User: The target is UPF0147 protein B6U78_02595: MEKYEEIIKMMDALINDRTIPRNIRGAIDEAKNVLINSKDEEVVKISSAINILDEITNDPNMPLYARTRIWNIVSRLEEIRTKLEK

The starting nanobody, numbered sequentially along its chain, is: QVQLVESGGGLVQAGGSLRLSCAASGRTSSIVQMGWFRQAQGKEREFVATILLFSGRTYYTNSVKGRFTISRDDATNTVYLQMNSLKPEDTAIYYCAAFKPYYYDDDEPKGGVDYWGQGTQVTVSS

Folding the sequences together gives this model.
Amino acid sequence: MEKYEEIIKMMDALINDRTIPRNIRGAIDEAKNVLINSKDEEVVKISSAINILDEITNDPNMPLYARTRIWNIVSRLEEIRTKLEK
Amino acid sequence: QVQLVESGGGLVQAGGSLRLSCAASGRTSSIVQMGWFRQAQGKEREFVATILLFSGRTYYTNSVKGRFTISRDDATNTVYLQMNSLKPEDTAIYYCAAFKPYYYDDDEPKGGVDYWGQGTQVTVSS
Repeated sequence: MEKYEEIIKMMDALINDRTIPRNIRGAIDEAKNVLINSKDEEVVKISSAINILDEITNDPNMPLYARTRIWNIVSRLEEIRTKLEK
Repeated sequence: QVQLVESGGGLVQAGGSLRLSCAASGRTSSIVQMGWFRQAQGKEREFVATILLFSGRTYYTNSVKGRFTISRDDATNTVYLQMNSLKPEDTAIYYCAAFKPYYYDDDEPKGGVDYWGQGTQVTVSS
């Protein structure tokens, strides 16, 4: 739980940013719920969240700053996943 | 505290290829992502390609998928953009970009880029 605290704050900032289209905010919320509520193993949860975020980065209506922030969240999730696999 | 130096731009005919390089120097340990943006005359700067340095995961804008490849030298903080099958619409100034970790409470400019290079001109003639 503590390991996701900063990432959840980063996701919440985007979820609450009304300049970001609703479908994109919804996908970020879905990824957050996977991290918090899924009963899967931690590595599987992280991989599922990353896949959700990957799909929305291709949306042409996404503001550039939101796209770069989502990529940063993916990078942080990948770092956590790597530490768990060791 | 990070300096980005692009090279490899120039004039090429449509269908041709170019390889851009971006060397990062300075406090590069704070950099988690690098990428390429471009700006055609009279247009806004747009995302082209990026690479997440921890994992090597890459992303591309739709118009360059299958033609451009971003890569890095694992031994250095250098990224490359291999541009194949170039079209006149690829004509632009290409900028290297580098990103520090994003934090929830950062007061960050639109785009989220922390460091820019000076740019290198790519001109594709028909």

All structures and outcomes here are model predictions, and none has been checked by experiment.

What does the binder swap R57→E do?

Model: R57 in CDR2 forms salt bridges with target D54 and E78, close to target R81. The swap brings a large predicted loss, with no reliable placement of the binder. Glutamate probably turns attraction to those acids into repulsion.

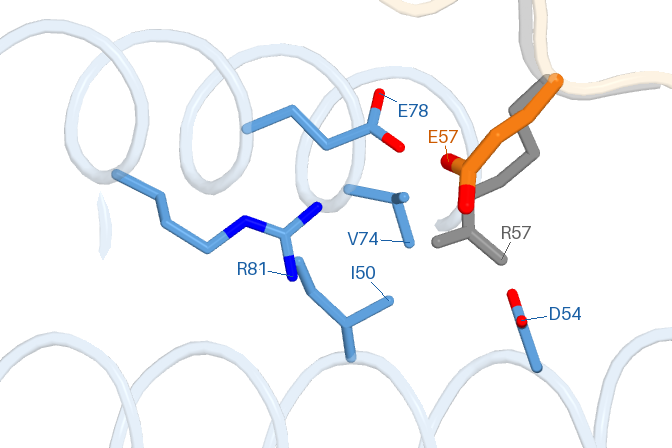
R57→E overlaid on the parent's pose near target D54, E78 and R81, with the old side chain gray, the new one orange and target residues blue. Each close-up shows one of several predicted models, with close polar atoms joined by dashes; the description keeps to bonds found in a majority of the models.

User: What about Q33→Y?

Model: Q33 in CDR1 rests against target W71. Predicted affinity is about unchanged, so the parent stays. Tyrosine contacts target T68, W71 and N72 and hydrogen-bonds to the T68 backbone, but these additions bring no evident benefit.

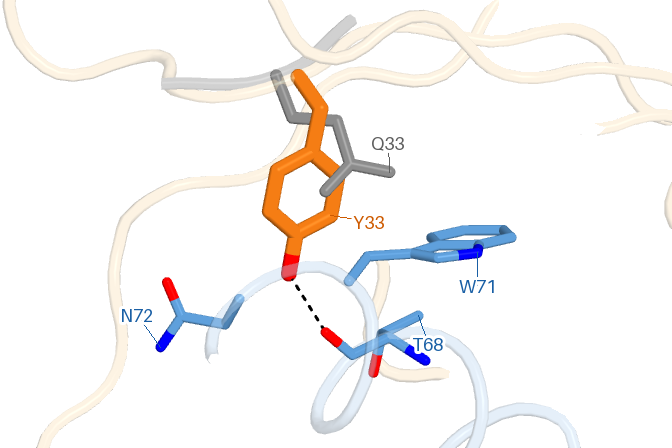
Q33→Y beside target T68, W71 and N72.

User: And F99→L/Y102→Q?

Model: In CDR3, F99 touches target T68, while Y102 lies against target M10, R69 and N72, with a backbone hydrogen bond to N72. This mutant is predicted to bind more tightly and becomes the parent. L99 still touches T68. Q102 gives up M10 but adds a hydrogen bond to T68 and a backbone bond to target R76. Glutamine may suit these polar surroundings, though this mutant cannot separate the two swaps.

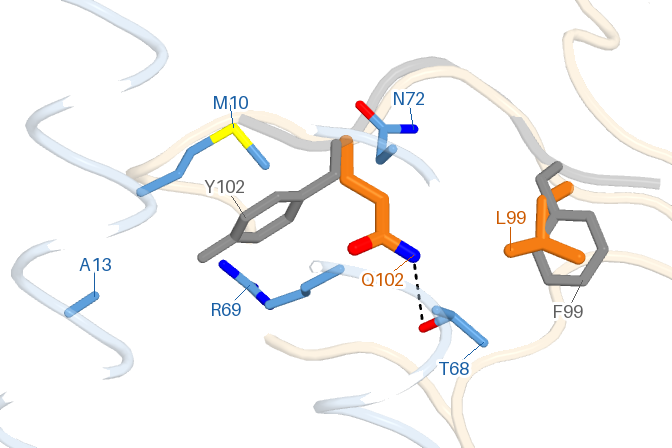
F99→L/Y102→Q with target M10, T68, R69 and N72.

User: How does S55→K/Y59→L fare?

Model: In CDR2, S55 hydrogen-bonds to target E78, and Y59 bonds to target D54 while touching T57 and W71. Predicted affinity falls sharply, and no dependable complex emerges. Removing both hydroxyls probably costs the bonds to the acids, but either swap could dominate.

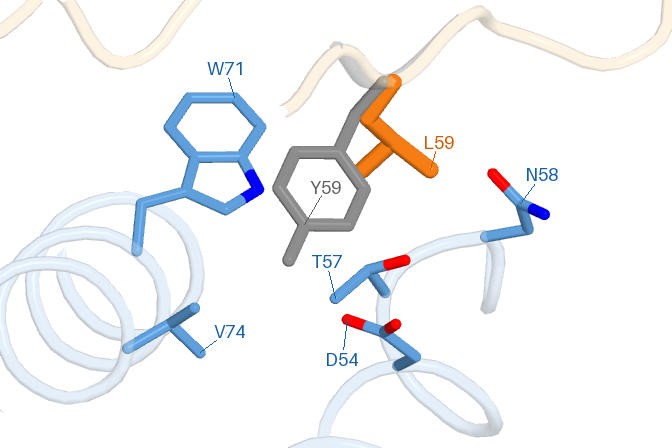
Y59→L overlaid on the parent's pose near target D54, T57 and W71.

User: What happens with Y104→T?

Model: Y104 in CDR3 lies against target K9 and A13, with a backbone hydrogen bond to E6. The swap is predicted to be very harmful, leaving the binding geometry uncertain. Threonine is probably too short to cover this helix surface as the ring does.

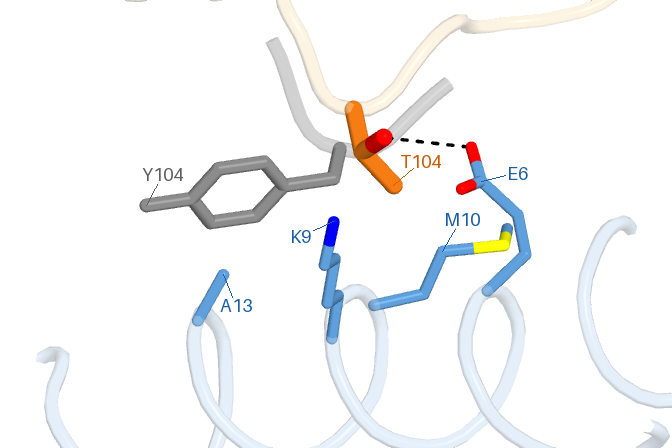
Y104→T near target E6, K9, M10 and A13.

User: And L52→V/F54→N?

Model: In CDR2, L52 contacts target V74 and S75, and F54 covers target E78, E79 and T82. The mutant is predicted to bind far more weakly and cannot be placed reliably. Both side chains shrink and one turns polar, so lost nonpolar contact is plausible, though their shares are unknown.

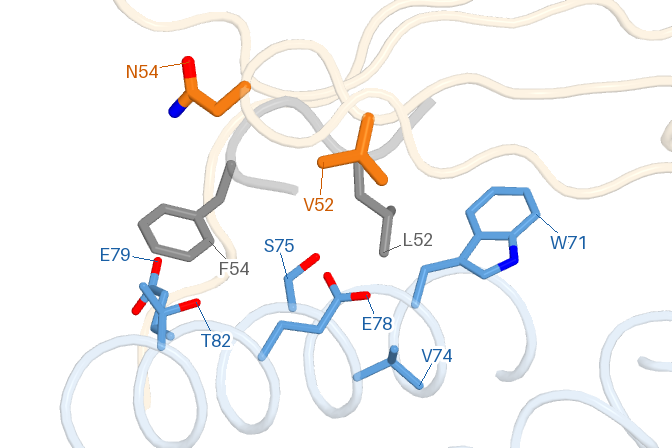
L52→V/F54→N with target V74, S75, E78, E79 and T82.

User: What does Y103→D do?

Model: Y103 in CDR3 touches target E6 and R76. The result is a predicted loss. Aspartate forms a salt bridge with R76 but sits near the negative E6, and binder K100, Q102 and Y104 each lose a hydrogen bond. Repulsion and a disturbed loop may outweigh the new bridge.

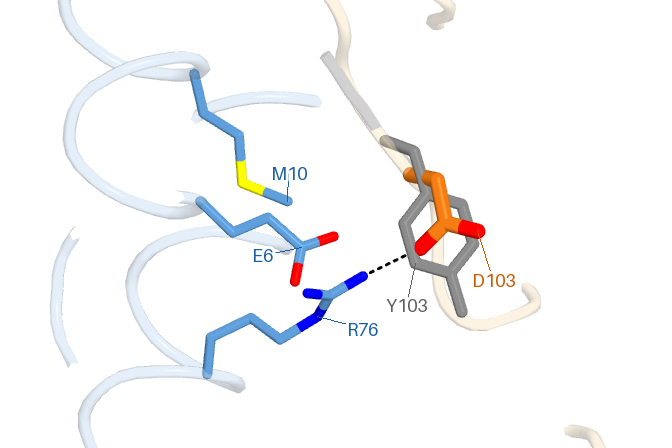
Y103→D near target E6, M10 and R76.

User: How about P101→E?

Model: P101 in CDR3 only grazes target N72 and R76. The swap is predicted to be harmless, without clear benefit, and is not kept. Glutamate makes a salt bridge to R76, perhaps offset by nearby target E79 and the loss of binder Q102's bond to target T68.

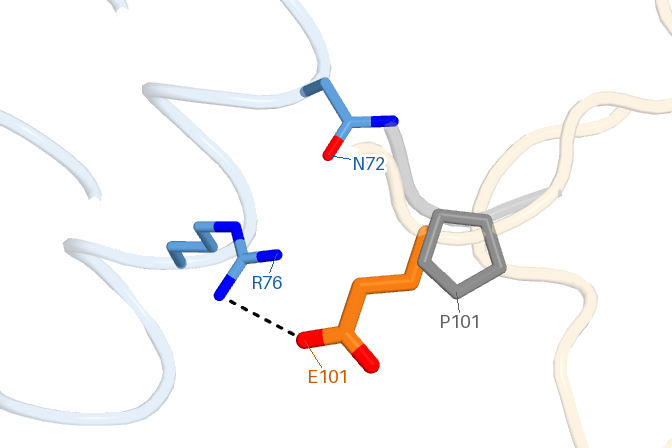
P101→E beside target N72 and R76.

User: And L52→R/F54→Y?

Model: The parent's L52 meets target V74 and S75, and its F54 meets target E78, E79 and T82. The predicted loss is large, with no trustworthy arrangement of the chains. A charged arginine may fit poorly against V74, but tyrosine's added hydroxyl could also contribute.

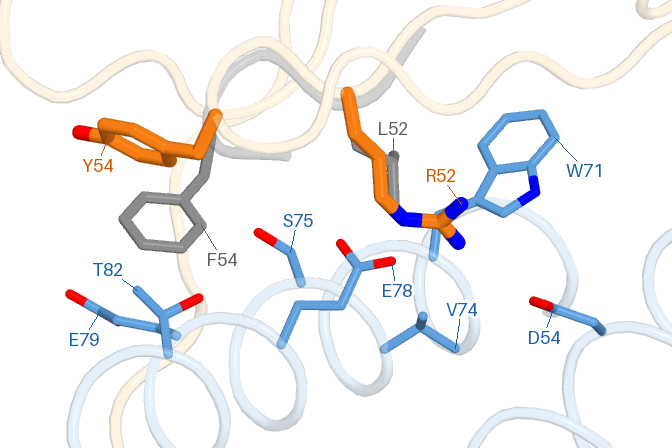
L52→R/F54→Y with target V74, S75, E78, E79 and T82.

User: What about K110→E?

Model: K110 in CDR3 has no lasting contact with the target. Predicted affinity rises sharply, and this mutant becomes the parent. E110 makes no stable contact either, but binder Y60 gains a backbone hydrogen bond to target N58, and binder Q102 bonds to target R69. Loop shape or overall charge may be involved; the contacts alone do not explain the gain.

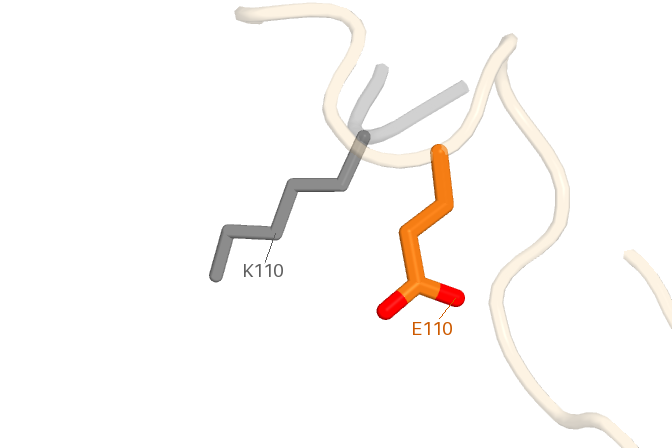
K110→E, with no target residue close enough to draw.

User: What does G112→H do?

Model: G112 in CDR3 just brushes target T68. This mutant is predicted to bind much more weakly. Histidine also only skims T68, while binder Y60, Q102 and E108 lose interactions with target N58, R69 and Y65, respectively. The loop may need glycine's small size or flexibility.

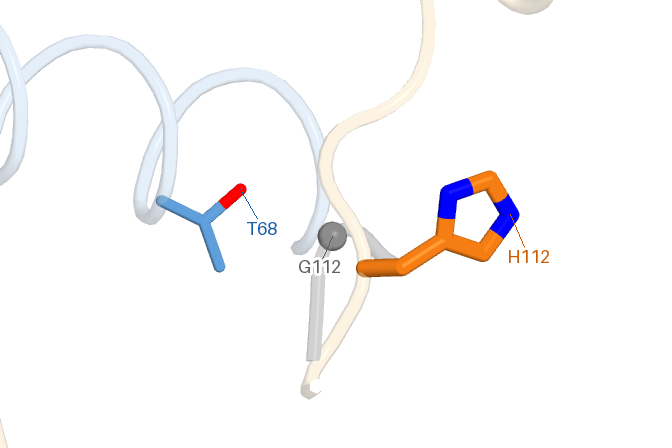
G112→H beside target T68.

User: And Y59→A?

Model: Binder Y59 hydrogen-bonds to target D54 and leans on D54, T57 and W71. Alanine is predicted to be very harmful, and the binder's position becomes uncertain. This single swap suggests that the tyrosine matters in itself, through its ring, its hydroxyl or both.

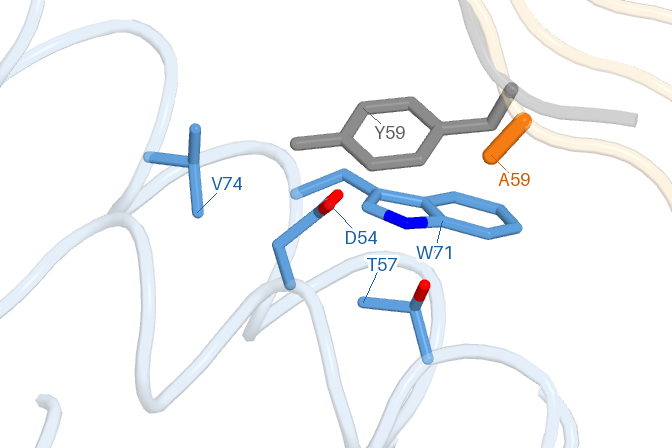
Y59→A near target D54, T57, W71 and V74.

User: How does Q102→Y fare?

Model: Binder Q102 hydrogen-bonds to target T68 and R69, with backbone bonds to N72 and R76. Restoring tyrosine gives a large predicted loss. It regains target M10 and keeps all those bonds except the one to T68. That bond may matter, though P101→E sheds it at no net cost. The reversal suggests that glutamine contributes to the earlier double swap's gain.

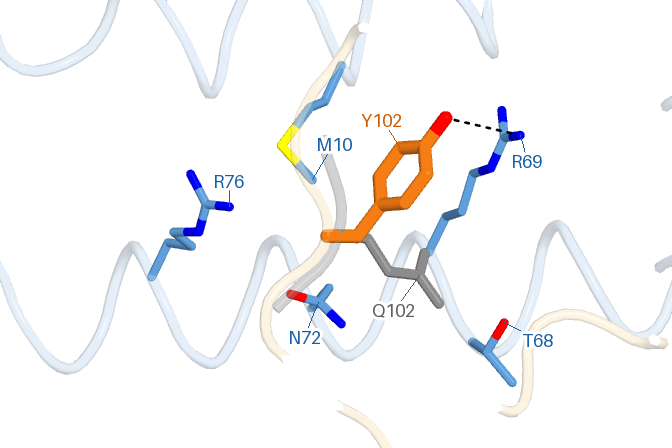
Q102→Y with target M10, T68, R69, N72 and R76.

User: What about G111→L?

Model: G111 in CDR3 makes a backbone hydrogen bond to target T68. Predicted affinity falls steeply. Leucine touches target L64 instead, and the bonds from binder Y60 to target N58 and binder Q102 to T68 disappear. A bulky side chain probably shifts this closely fitted loop.

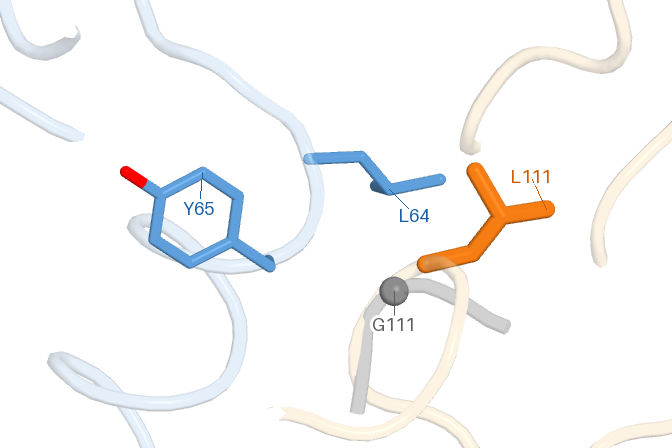
G111→L beside target L64 and Y65.

User: What happens with Y103→W?

Model: In the current parent, Y103 rests against target E6. The mutant is predicted to bind far more weakly, and its placement is too uncertain to read new contacts. The larger ring system may not fit here, and since aspartate also brings a predicted loss, the position seems to favor something close to tyrosine in size and chemistry.

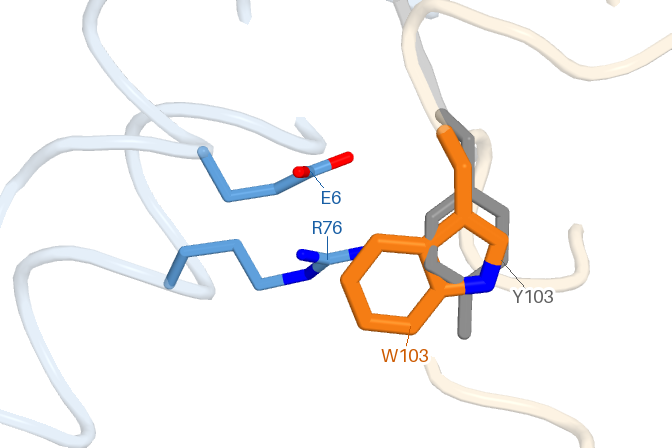
Y103→W near target E6 and R76.

User: And Q33→A?

Model: Binder Q33 sits against target W71. The swap is predicted to be helpful and is kept. Alanine has no persistent target contact, but binder L52 now reaches W71 and binder Y103 reaches target R76, although binder Y60 loses its bond to target N58. Trimming the side chain may let neighbors settle around W71. Since tyrosine is tolerated here in the starting design, simple crowding is unlikely to be the whole reason.

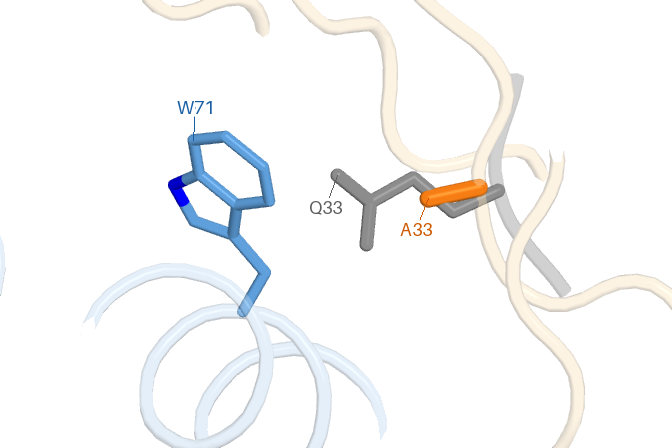
Q33→A beside target W71.

User: Which design comes out best overall?

Model: The mutant carrying Q33→A/F99→L/Y102→Q/K110→E shows a large predicted gain over the start and a confidently modelled interface.

Its sequence is: QVQLVESGGGLVQAGGSLRLSCAASGRTSSIVAMGWFRQAQGKEREFVATILLFSGRTYYTNSVKGRFTISRDDATNTVYLQMNSLKPEDTAIYYCAALKPQYYDDDEPEGGVDYWGQGTQVTVSS

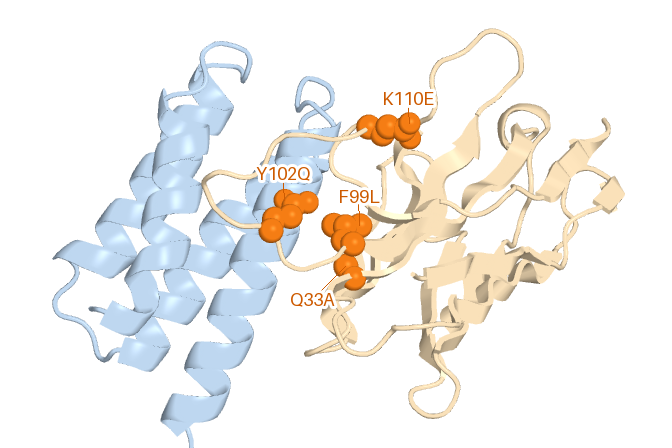
The whole final complex, with the target pale blue, the binder pale orange and side chains that differ from the start as orange spheres.

User: What does this target want from a binder?

Model: The predictions favor nonpolar and aromatic packing around target W71, supplied by binder F37, F47, T50, L52, Y59 and L99, with a small residue at binder position 33. Target D54 and E78 suit a positive charge and hydroxyl donors, here binder R57, Y59 and S55, with the F54 ring alongside. In CDR3, the predictions favor glutamine at 102, tyrosines at 103 and 104, glutamate over lysine at 110, and glycines at 111 and 112, whose backbones bond to target Y65 and T68.

They argue against an acid at binder position 57, shrinking the tyrosines at 59 and 104, aspartate or tryptophan at 103, replacing L52 and F54 together, and adding bulk at 111 or 112. An extra contact or salt bridge does not by itself raise predicted affinity.